Substitutions in a minibinder against a chytrid GTPase

The target was a small monomeric GTPase, or possibly one domain of it, from a fungus classed as Chytridiomycota incertae sedis.

Target sequence: MVATTEAPANTSALEAKKVVVVGSASSGKSALVQRNKSSLKIWCCGGHERYRALLEQFFVGASAVILCFDMLSTQSFQELPFWYNEFKRNSPDALAIIVGTKSDDADSIKVPVQDALKQAKEWSVEFRAVSSKTGMNVTELFDHVMTNLP

The site ran along an exposed strand and its neighboring helices and loops. The binder, a 65-residue miniprotein, met it mainly with its first helix and third strand.

Starting binder sequence: SDYDLYNEIKEEMVSELIGFYLNEEDLTIDYDRDDDYVRITVDARFTDEDGDILDLEMVMVLPLN

The predicted pose of the binder on its target:
């Protein structure tokens, strides 16, 4: 489709930028997505690993990818490399951010912020800790996404 | 009207999900509105013969102000 000479603002929801949110089943992805108030088209994917072949189409057109894990679950953090590799294989030009959920329960944290920051540095992406329960840092996350989309 | 706009957006979201070989009957569509936003959620959940699940969720937020 050829764009018109007028520059339509992204004021229509049909023209919203695509954001893909992935992570383990327990990562808190859906709760995070349901807190978003920015005009974004968000695709949240979960399910059995046998469906990984569909992931190629899931990433098509993504402007940003959120790699989501649960700060209370070391297993969800250990699964991040799989999701990172799928992002790199399928949409490497998208903005990528590691997001740790459930950060509001400091006494129960199993994944130290230091480990998440180390992983983010190795992948040259940002890390943000959020809480969908309290809303902590969620608006800031989505505002950051909106301002930095490629 | 607001109804017409929401329906147009919902139809586009459904069209994108049907491209994954899902039937329209397998979709759940929810509208959630507060003073500042309408949120449209389209969910598809597929369970195969082995009991393995694929969940897809598309969420769109329309600011009202």
């Amino acid at each position: 489709m050829v764009a018109t000479t007028e520059a339509p603002a992204n004021t229509s929801a049909l023209e919203a930028k695509k954001v893909v949110v992935v992570g383990s089943a327990s990562s808190g992805k859906s709760a995070l997505v349901q807190r978003n108030k920015s005009s974004l088209k968000i695709w949240c994917c979960g399910g059995h690993e046998r469906y990984r072949a569909l992931l190629e189409q899931f990433f098509v057109g993504a402007s940003a990818v959120i790699l989501c894990f649960d700060m209370l679950s070391t297993q969800s953090f250990q699964e991040l490399p799989f999701w990172y590799n799928e992002f790199k294989r399928n949409s490497p030009d998208a903005l990528a951010i590691i997001v740790g959920t459930k950060s509001d329960d400091a006494d129960s944290i199993k994944v130290p912020v230091q480990d998440a920051l180390k992983q983010a540095k190795e992948w040259s992406v940002e890390f943000r800790a959020v809480s969908s329960k309290t809303g902590m840092n969620v608006t800031e996350l989505f505002d950051h996404v909106m301002t930095n989309l490629p | 009207s607001d109804y017409d706009l929401y329906n147009e957006i919902k139809e586009e979201m459904v069209s994108e999900l049907i491209g994954f070989y899902l039937n329209e009957e397998d979709l759940t569509i929810d509208y959630d509105r507060d003073d500042d936003y309408v949120r449209i959620t389209v969910d598809a959940r597929f369970t195969d013969e082995d009991g393995d699940i694929l969940d897809l969720e598309m969420v769109m937020v329309l600011p009202l102000n």

Every structure and binding effect described here came from a prediction model, not a laboratory test. Each trial was made on, and compared with, the best design so far, called the baseline. All substitutions were in the binder.

1. With alanine in place of Glu8, threonine in place of Glu16 and leucine in place of Glu57, predicted affinity rose. On the third strand, Glu57 had hydrogen-bonded to the target's Ser30 and Gln34. Leucine packed against both and reached the target's Val33, suggesting that a nonpolar side chain suited this patch. In the helix, Ala8 only grazed the target, while Thr16 stayed against the target's Trp43 but gave up the salt bridge to its Lys41. The pose shifted, and the binder's Glu12 took over that bridge. No substitution could be credited alone, and all three entered the baseline.

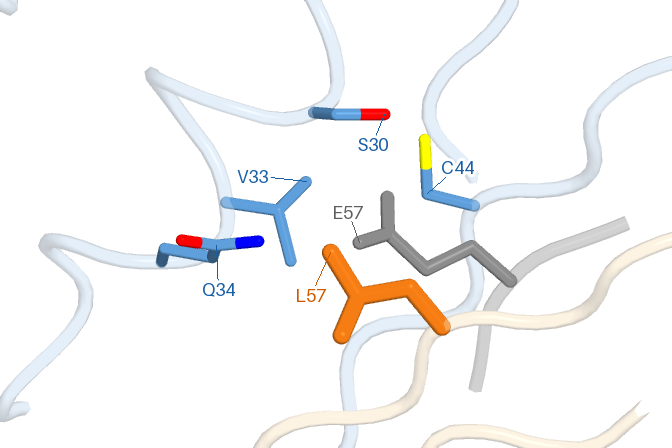
Leucine (orange) in place of the binder's Glu57 (gray), with the target's Ser30, Val33, Gln34 and Cys44 in blue. Each close-up shows one of several predicted models, with close polar atoms joined by dashes; the text follows the consensus of the predictions, so the two can differ.

2. Glutamate in place of Ser1, tyrosine in place of Phe20 and glutamate in place of Asp52 were disfavored by the calculation. Glu1 made no lasting contact, and Tyr20 lay against the target's Leu54 as phenylalanine had. Position 52 traded packing on the target's Tyr51 for a salt bridge with its Arg50. Exposed ion pairs compete with water, which may have limited that bridge's value.

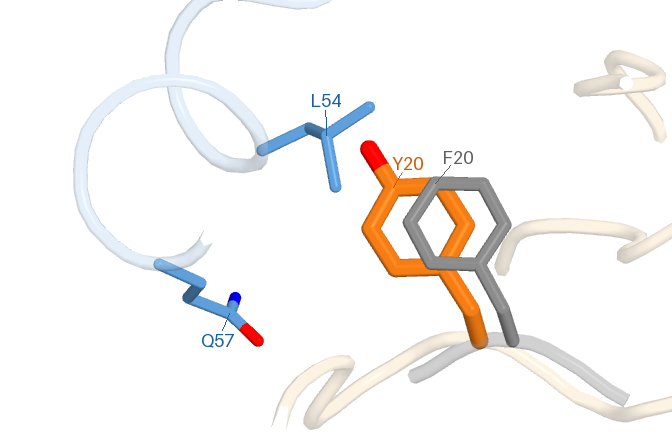
Tyrosine in place of the binder's Phe20, with the target's Leu54 and Gln57.

3. Phenylalanine in place of Leu5 and asparagine in place of Asp55 were predicted to weaken binding. The ring packed on the target's Ala13, whereas leucine had rested on its Asn10. Asn55 kept the backbone hydrogen bond to the target's Gly46. Elsewhere, the binder's Leu56 left the target's Trp43, and the backbone of the binder's Ile18 lost a hydrogen bond to the target's Gln57. New salt bridges to the target's Arg50 apparently did not compensate.

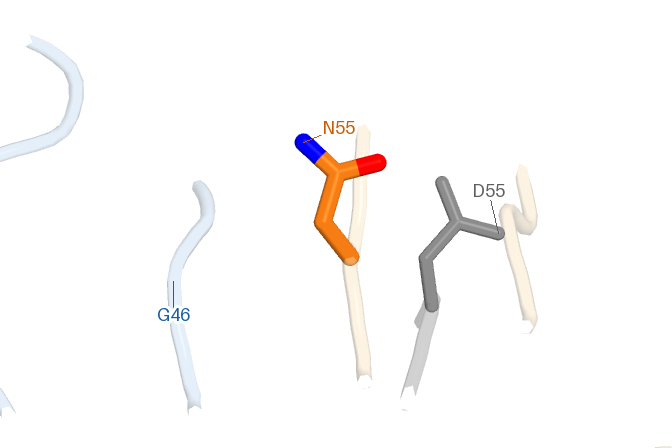
Asparagine in place of the binder's Asp55, with the target's Gly46.

4. Predicted affinity fell with isoleucine in place of Leu17, glutamine in place of Asp52 and asparagine in place of Leu62. Ile17 gained packing on the target's Leu54, Gln52 reached its His48 and Arg50, and Asn62 stayed on its Ala13. The cost may have lain in the helix, where Leu5 slipped off the target's Asn10 and Glu12 stopped packing on the target's Lys41.

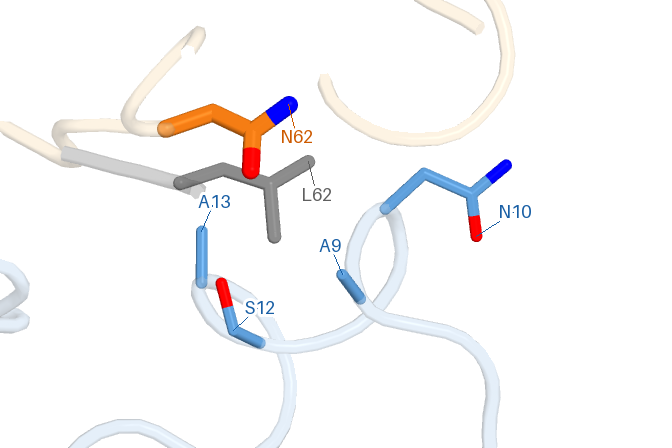
Asparagine in place of the binder's Leu62, with the target's Ala9, Asn10, Ser12 and Ala13.

5. The calculation disfavored glutamine in place of Ile9, asparagine in place of Asp48 and asparagine in place of Leu62. Ile9 had packed from the helix onto the target's Leu14, a natural pairing of nonpolar side chains. Polar glutamine lost that contact, a plausible source of the decline. Asn48 merely brushed the target, and Asn62 again lay on the target's Ala13.

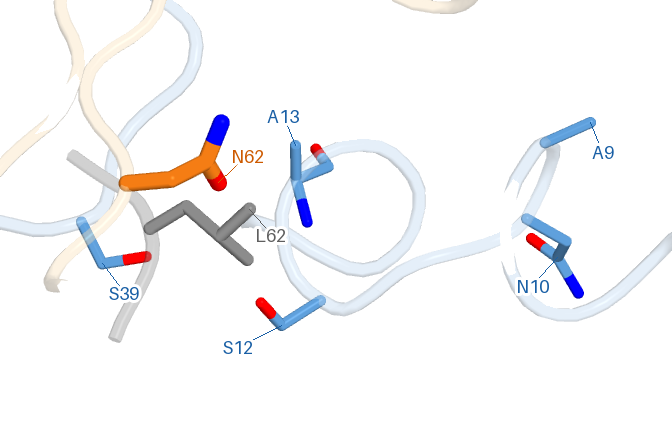
Asparagine in place of the binder's Leu62, with the target's Ala9, Asn10, Ser12, Ala13 and Ser39.

6. Glutamine in place of Asp55, glutamine in place of Leu57 and methionine in place of Val59 were predicted to weaken binding. Position 55 lost its backbone hydrogen bond to the target's Gly46. Position 57 kept its bond to the target's Cys44 but withdrew from the target's Ser30, Val33 and Gln34. Although Met59 touched the last two, shorter strand pairing and a polar residue at 57 probably outweighed this.

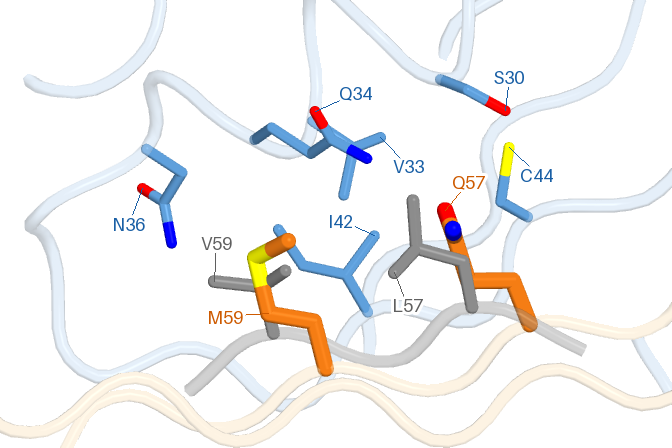
Glutamine in place of the binder's Leu57 and methionine in place of Val59, with the target's Ser30, Val33, Gln34, Ile42 and Cys44.

7. With asparagine in place of Asp55 and arginine in place of Leu62, predicted affinity fell sharply. These third-strand positions had touched the target's Gly46 and Ala13, respectively. The model could no longer place the binder reliably, so there were no new contacts to explain the result.

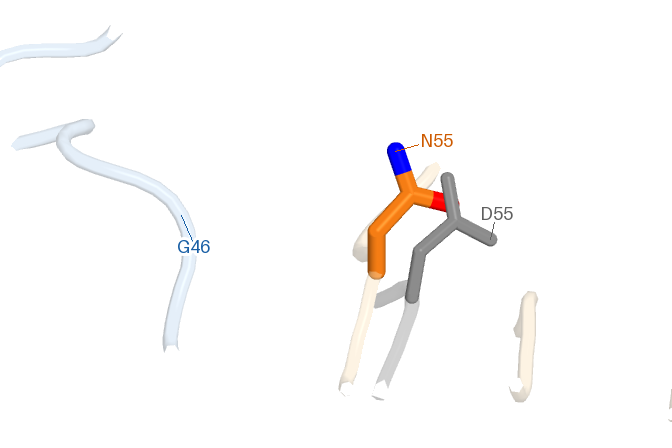
Asparagine in place of the binder's Asp55, with the target's Gly46.

8. Alanine in place of Leu5, leucine in place of Asp55 and methionine in place of Leu57 were disfavored by the calculation. Met57 reproduced leucine's contacts, and Leu55 kept the backbone bond to the target's Gly46 while adding packing there. The visible loss was at position 5, where alanine seemed too short to reach the target's Asn10.

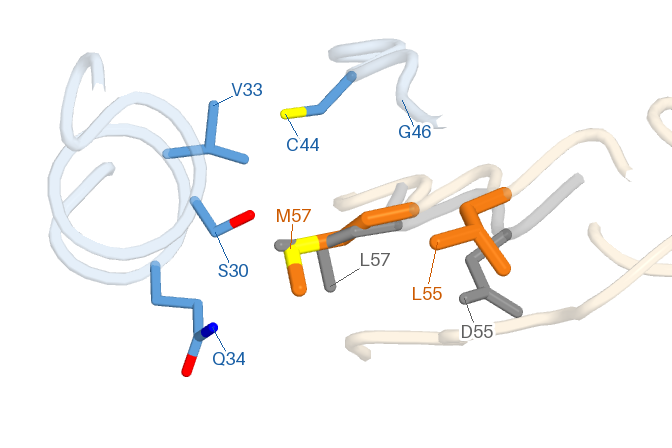
Methionine in place of the binder's Leu57 and leucine in place of Asp55, with the target's Ser30, Val33, Gln34, Cys44 and Gly46.

9. Predicted affinity fell with isoleucine in place of Leu5, aspartate in place of Glu12 and leucine in place of Tyr37. Aspartate kept the salt bridge to the target's Lys41 but, being one carbon shorter, lost glutamate's packing on that lysine and on the target's Trp43. Reach therefore seemed to matter as well as charge. Ile5 only skimmed the target's Asn10, and position 37 had no stable contact before or after.

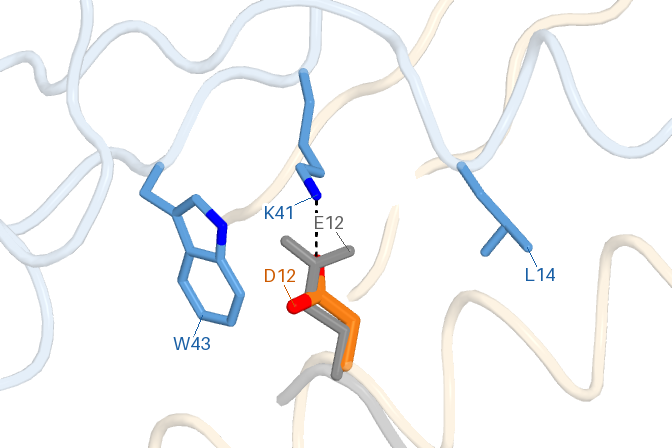
Aspartate in place of the binder's Glu12, with the target's Leu14, Lys41 and Trp43.

10. Histidine in place of Ser1, histidine in place of Leu5 and leucine in place of Ile18 were predicted to weaken binding. His5 added a hydrogen bond to the target's Asn10, but His1 found no partner, and loop position 18 lost its bond to the target's Gln57. The pose moved, and the binder's Glu12 lost its salt bridge to the target's Lys41, perhaps costing more than the new bond supplied.

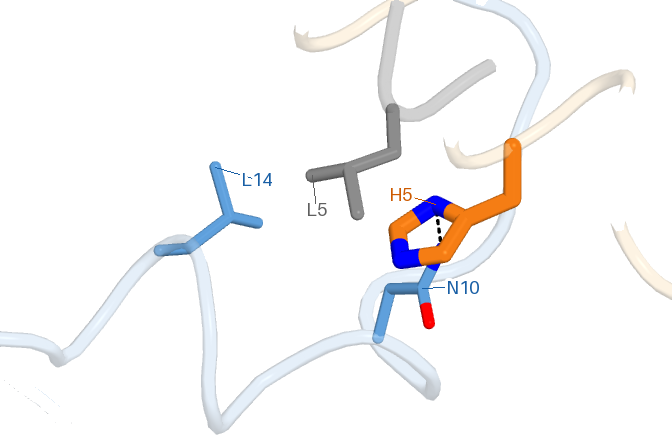
Histidine in place of the binder's Leu5, with the target's Asn10 and Leu14.

11. The calculation disfavored isoleucine in place of Val38 and arginine in place of Leu62. Position 38, on the second strand, held no contact in either form. Arg62 gave up leucine's packing on the target's Ala13 without settling elsewhere in this design. The binder's Leu56 also left the target's Trp43, suggesting a looser central interface.

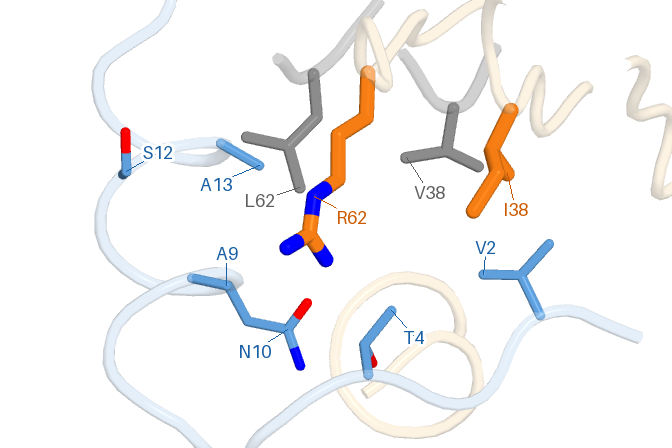
Arginine in place of the binder's Leu62 and isoleucine in place of Val38, with the target's Ala9, Asn10, Ser12 and Ala13.

12. Glycine in place of Ser1, serine in place of Glu12 and glutamine in place of Asp48 were predicted to weaken binding greatly. No trustworthy arrangement of the complex emerged. Of the replaced residues, only Glu12 had been firmly engaged, and serine lacked the charge and length to hold the target's Lys41 and Trp43. That made it the likeliest cause, though not an isolated one.

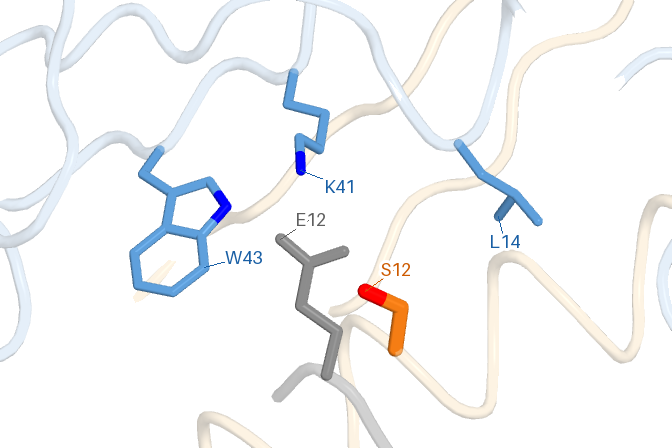
Serine in place of the binder's Glu12, with the target's Leu14, Lys41 and Trp43.

13. Predicted affinity fell steeply with alanine in place of Leu54 and glycine in place of Asp55. The binder's Leu54 had packed on the target's own Leu54, next to the backbone pairing at 55. The new pose was too uncertain to read, but removing nonpolar bulk and adding a flexible glycine may have loosened this end of the strand.

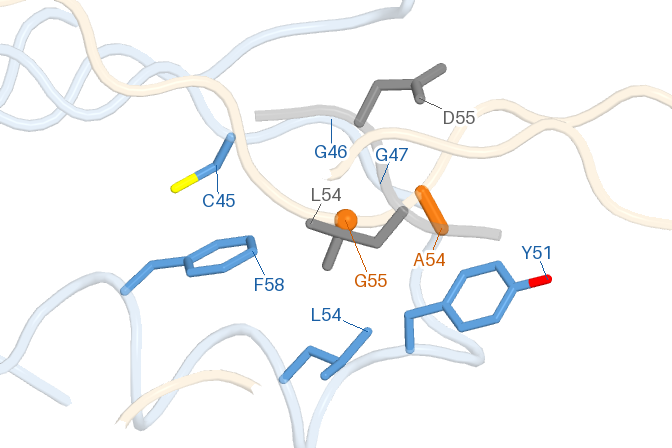
Alanine in place of the binder's Leu54 and glycine in place of Asp55, with the target's Cys45, Gly46, Tyr51, Leu54 and Phe58.

14. Lysine in place of Glu12, aspartate in place of Thr16 and leucine in place of Phe20 were strongly disfavored by the calculation. Lys12 put a positive charge near the target's Lys41 and hardly touched it. Asp16 picked up the salt bridge, and Leu20 spread onto the target's Trp43, Gln57 and Phe58, but neither rescued the design. As in trials 9 and 12, glutamate at 12 appeared hard to replace.

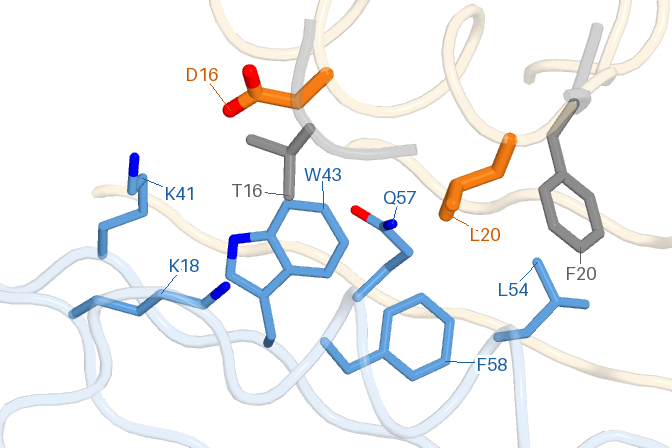
Leucine in place of the binder's Phe20 and aspartate in place of Thr16, with the target's Lys41, Trp43, Leu54, Gln57 and Phe58.

15. With methionine in place of Asp48 and tryptophan in place of Met58, predicted affinity fell a long way. Met48 gained packing on the target's Tyr51, and Trp58 touched the target's Lys41 and Trp43 as methionine had. However, the binder's Asp55 lost its backbone bond to the target's Gly46. The rigid, bulky ring may have pried the strands apart.

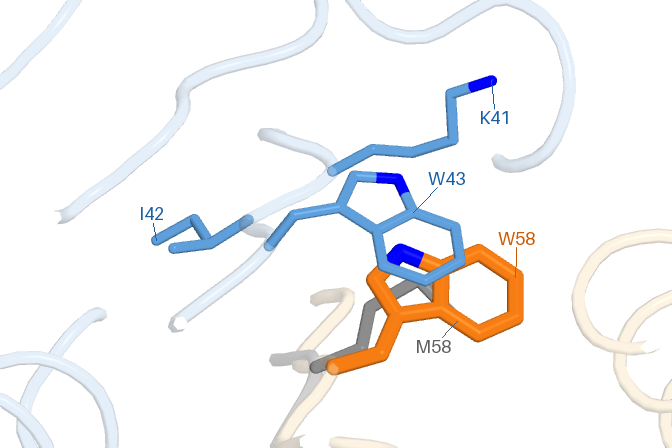
Tryptophan in place of the binder's Met58, with the target's Lys41, Ile42 and Trp43.

16. Arginine in place of Tyr6, leucine in place of Phe46 and arginine in place of Leu62 were predicted to strengthen binding greatly. Arg62 left the target's Ala13 to pack on and hydrogen-bond with its Asn10, and the binder's Leu5 gained the target's Thr11. Positions 6 and 46 had no lasting target contact before or after. Since Arg62 had also appeared in the disfavored trials 7 and 11, its value seemed to depend on the accompanying substitutions, in a way the contacts did not explain. All three joined the baseline.

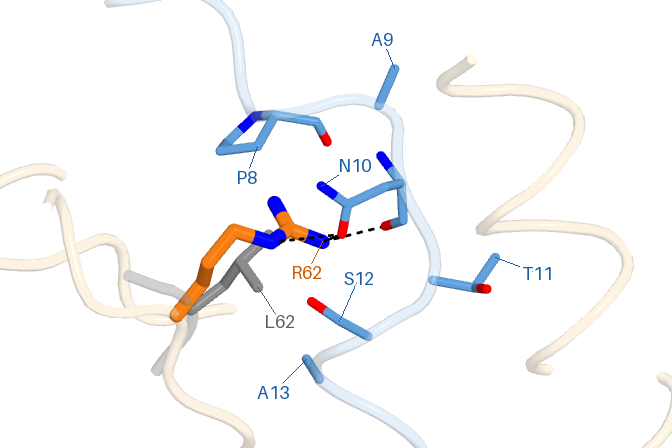
Arginine in place of the binder's Leu62, with the target's Ala9, Asn10, Thr11, Ser12 and Ala13.

17. Phenylalanine in place of Asp4 and valine in place of Ile9 were favored by the calculation. Asp4 had only grazed the target's Thr11, whereas the ring packed on its Ala3 and Ala7, small nonpolar residues that an aromatic face can cover. Val9, unlike glutamine in trial 5, preserved packing on the target's Leu14. The binder's Asp2, Ile40 and Arg62 also gained contacts near the target's amino terminus, so broader coverage there may explain the gain. Both substitutions were kept.

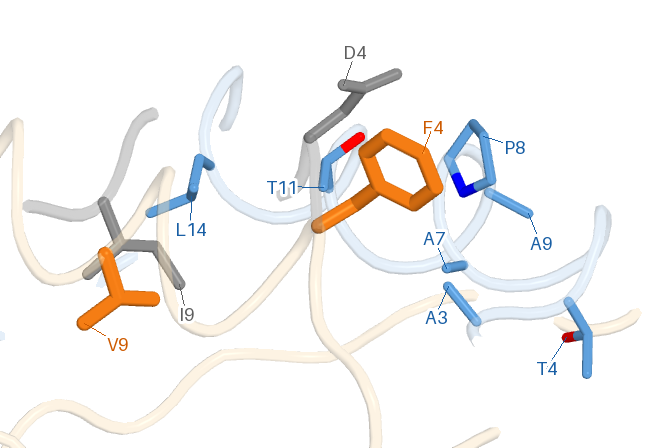
Phenylalanine in place of the binder's Asp4 and valine in place of Ile9, with the target's Ala3, Ala7, Thr11 and Leu14.

The best design combined the substitutions of trials 1, 16 and 17. Its interface was modelled with confidence, and its predicted affinity was far above that of the starting design.

Final binder sequence: SDYFLRNAVKEEMVSTLIGFYLNEEDLTIDYDRDDDYVRITVDARLTDEDGDILDLLMVMVRPLN

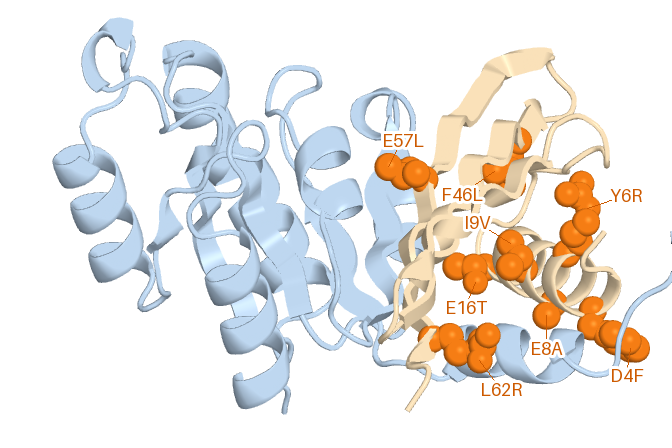
The whole final complex, with the target in pale blue, the binder in pale orange and the side chains that differ from the start as orange spheres.

Because substitutions always came in groups, the preferences at single positions remained inferences. The predictions favored a third strand paired through binder positions 55, 57 and 59 with the target's Gly46, Cys44 and Ile42. They favored aspartate at 55, nonpolar bulk at 54 and 56, leucine at 57 against the target's Val33, and flexible methionine at 58. In the helix, they favored a long acidic side chain at 12 for the target's Lys41 and Trp43, a branched nonpolar one at 9 for its Leu14, leucine at 5 and an aromatic ring at 4. Arginine at 62 suited the target's Asn10, but was favored only alongside the binder's Arg6 and Leu46.

The predictions argued against shortening or reversing the charge at binder position 12, against glutamine at 9 or 57, and against glycine or tryptophan in the pairing strand. Added salt bridges to the target's Arg50 appeared only in disfavored designs. The calculation instead favored intact strand pairing, a well-covered Trp43 on the target and wider packing along the target's amino-terminal segment.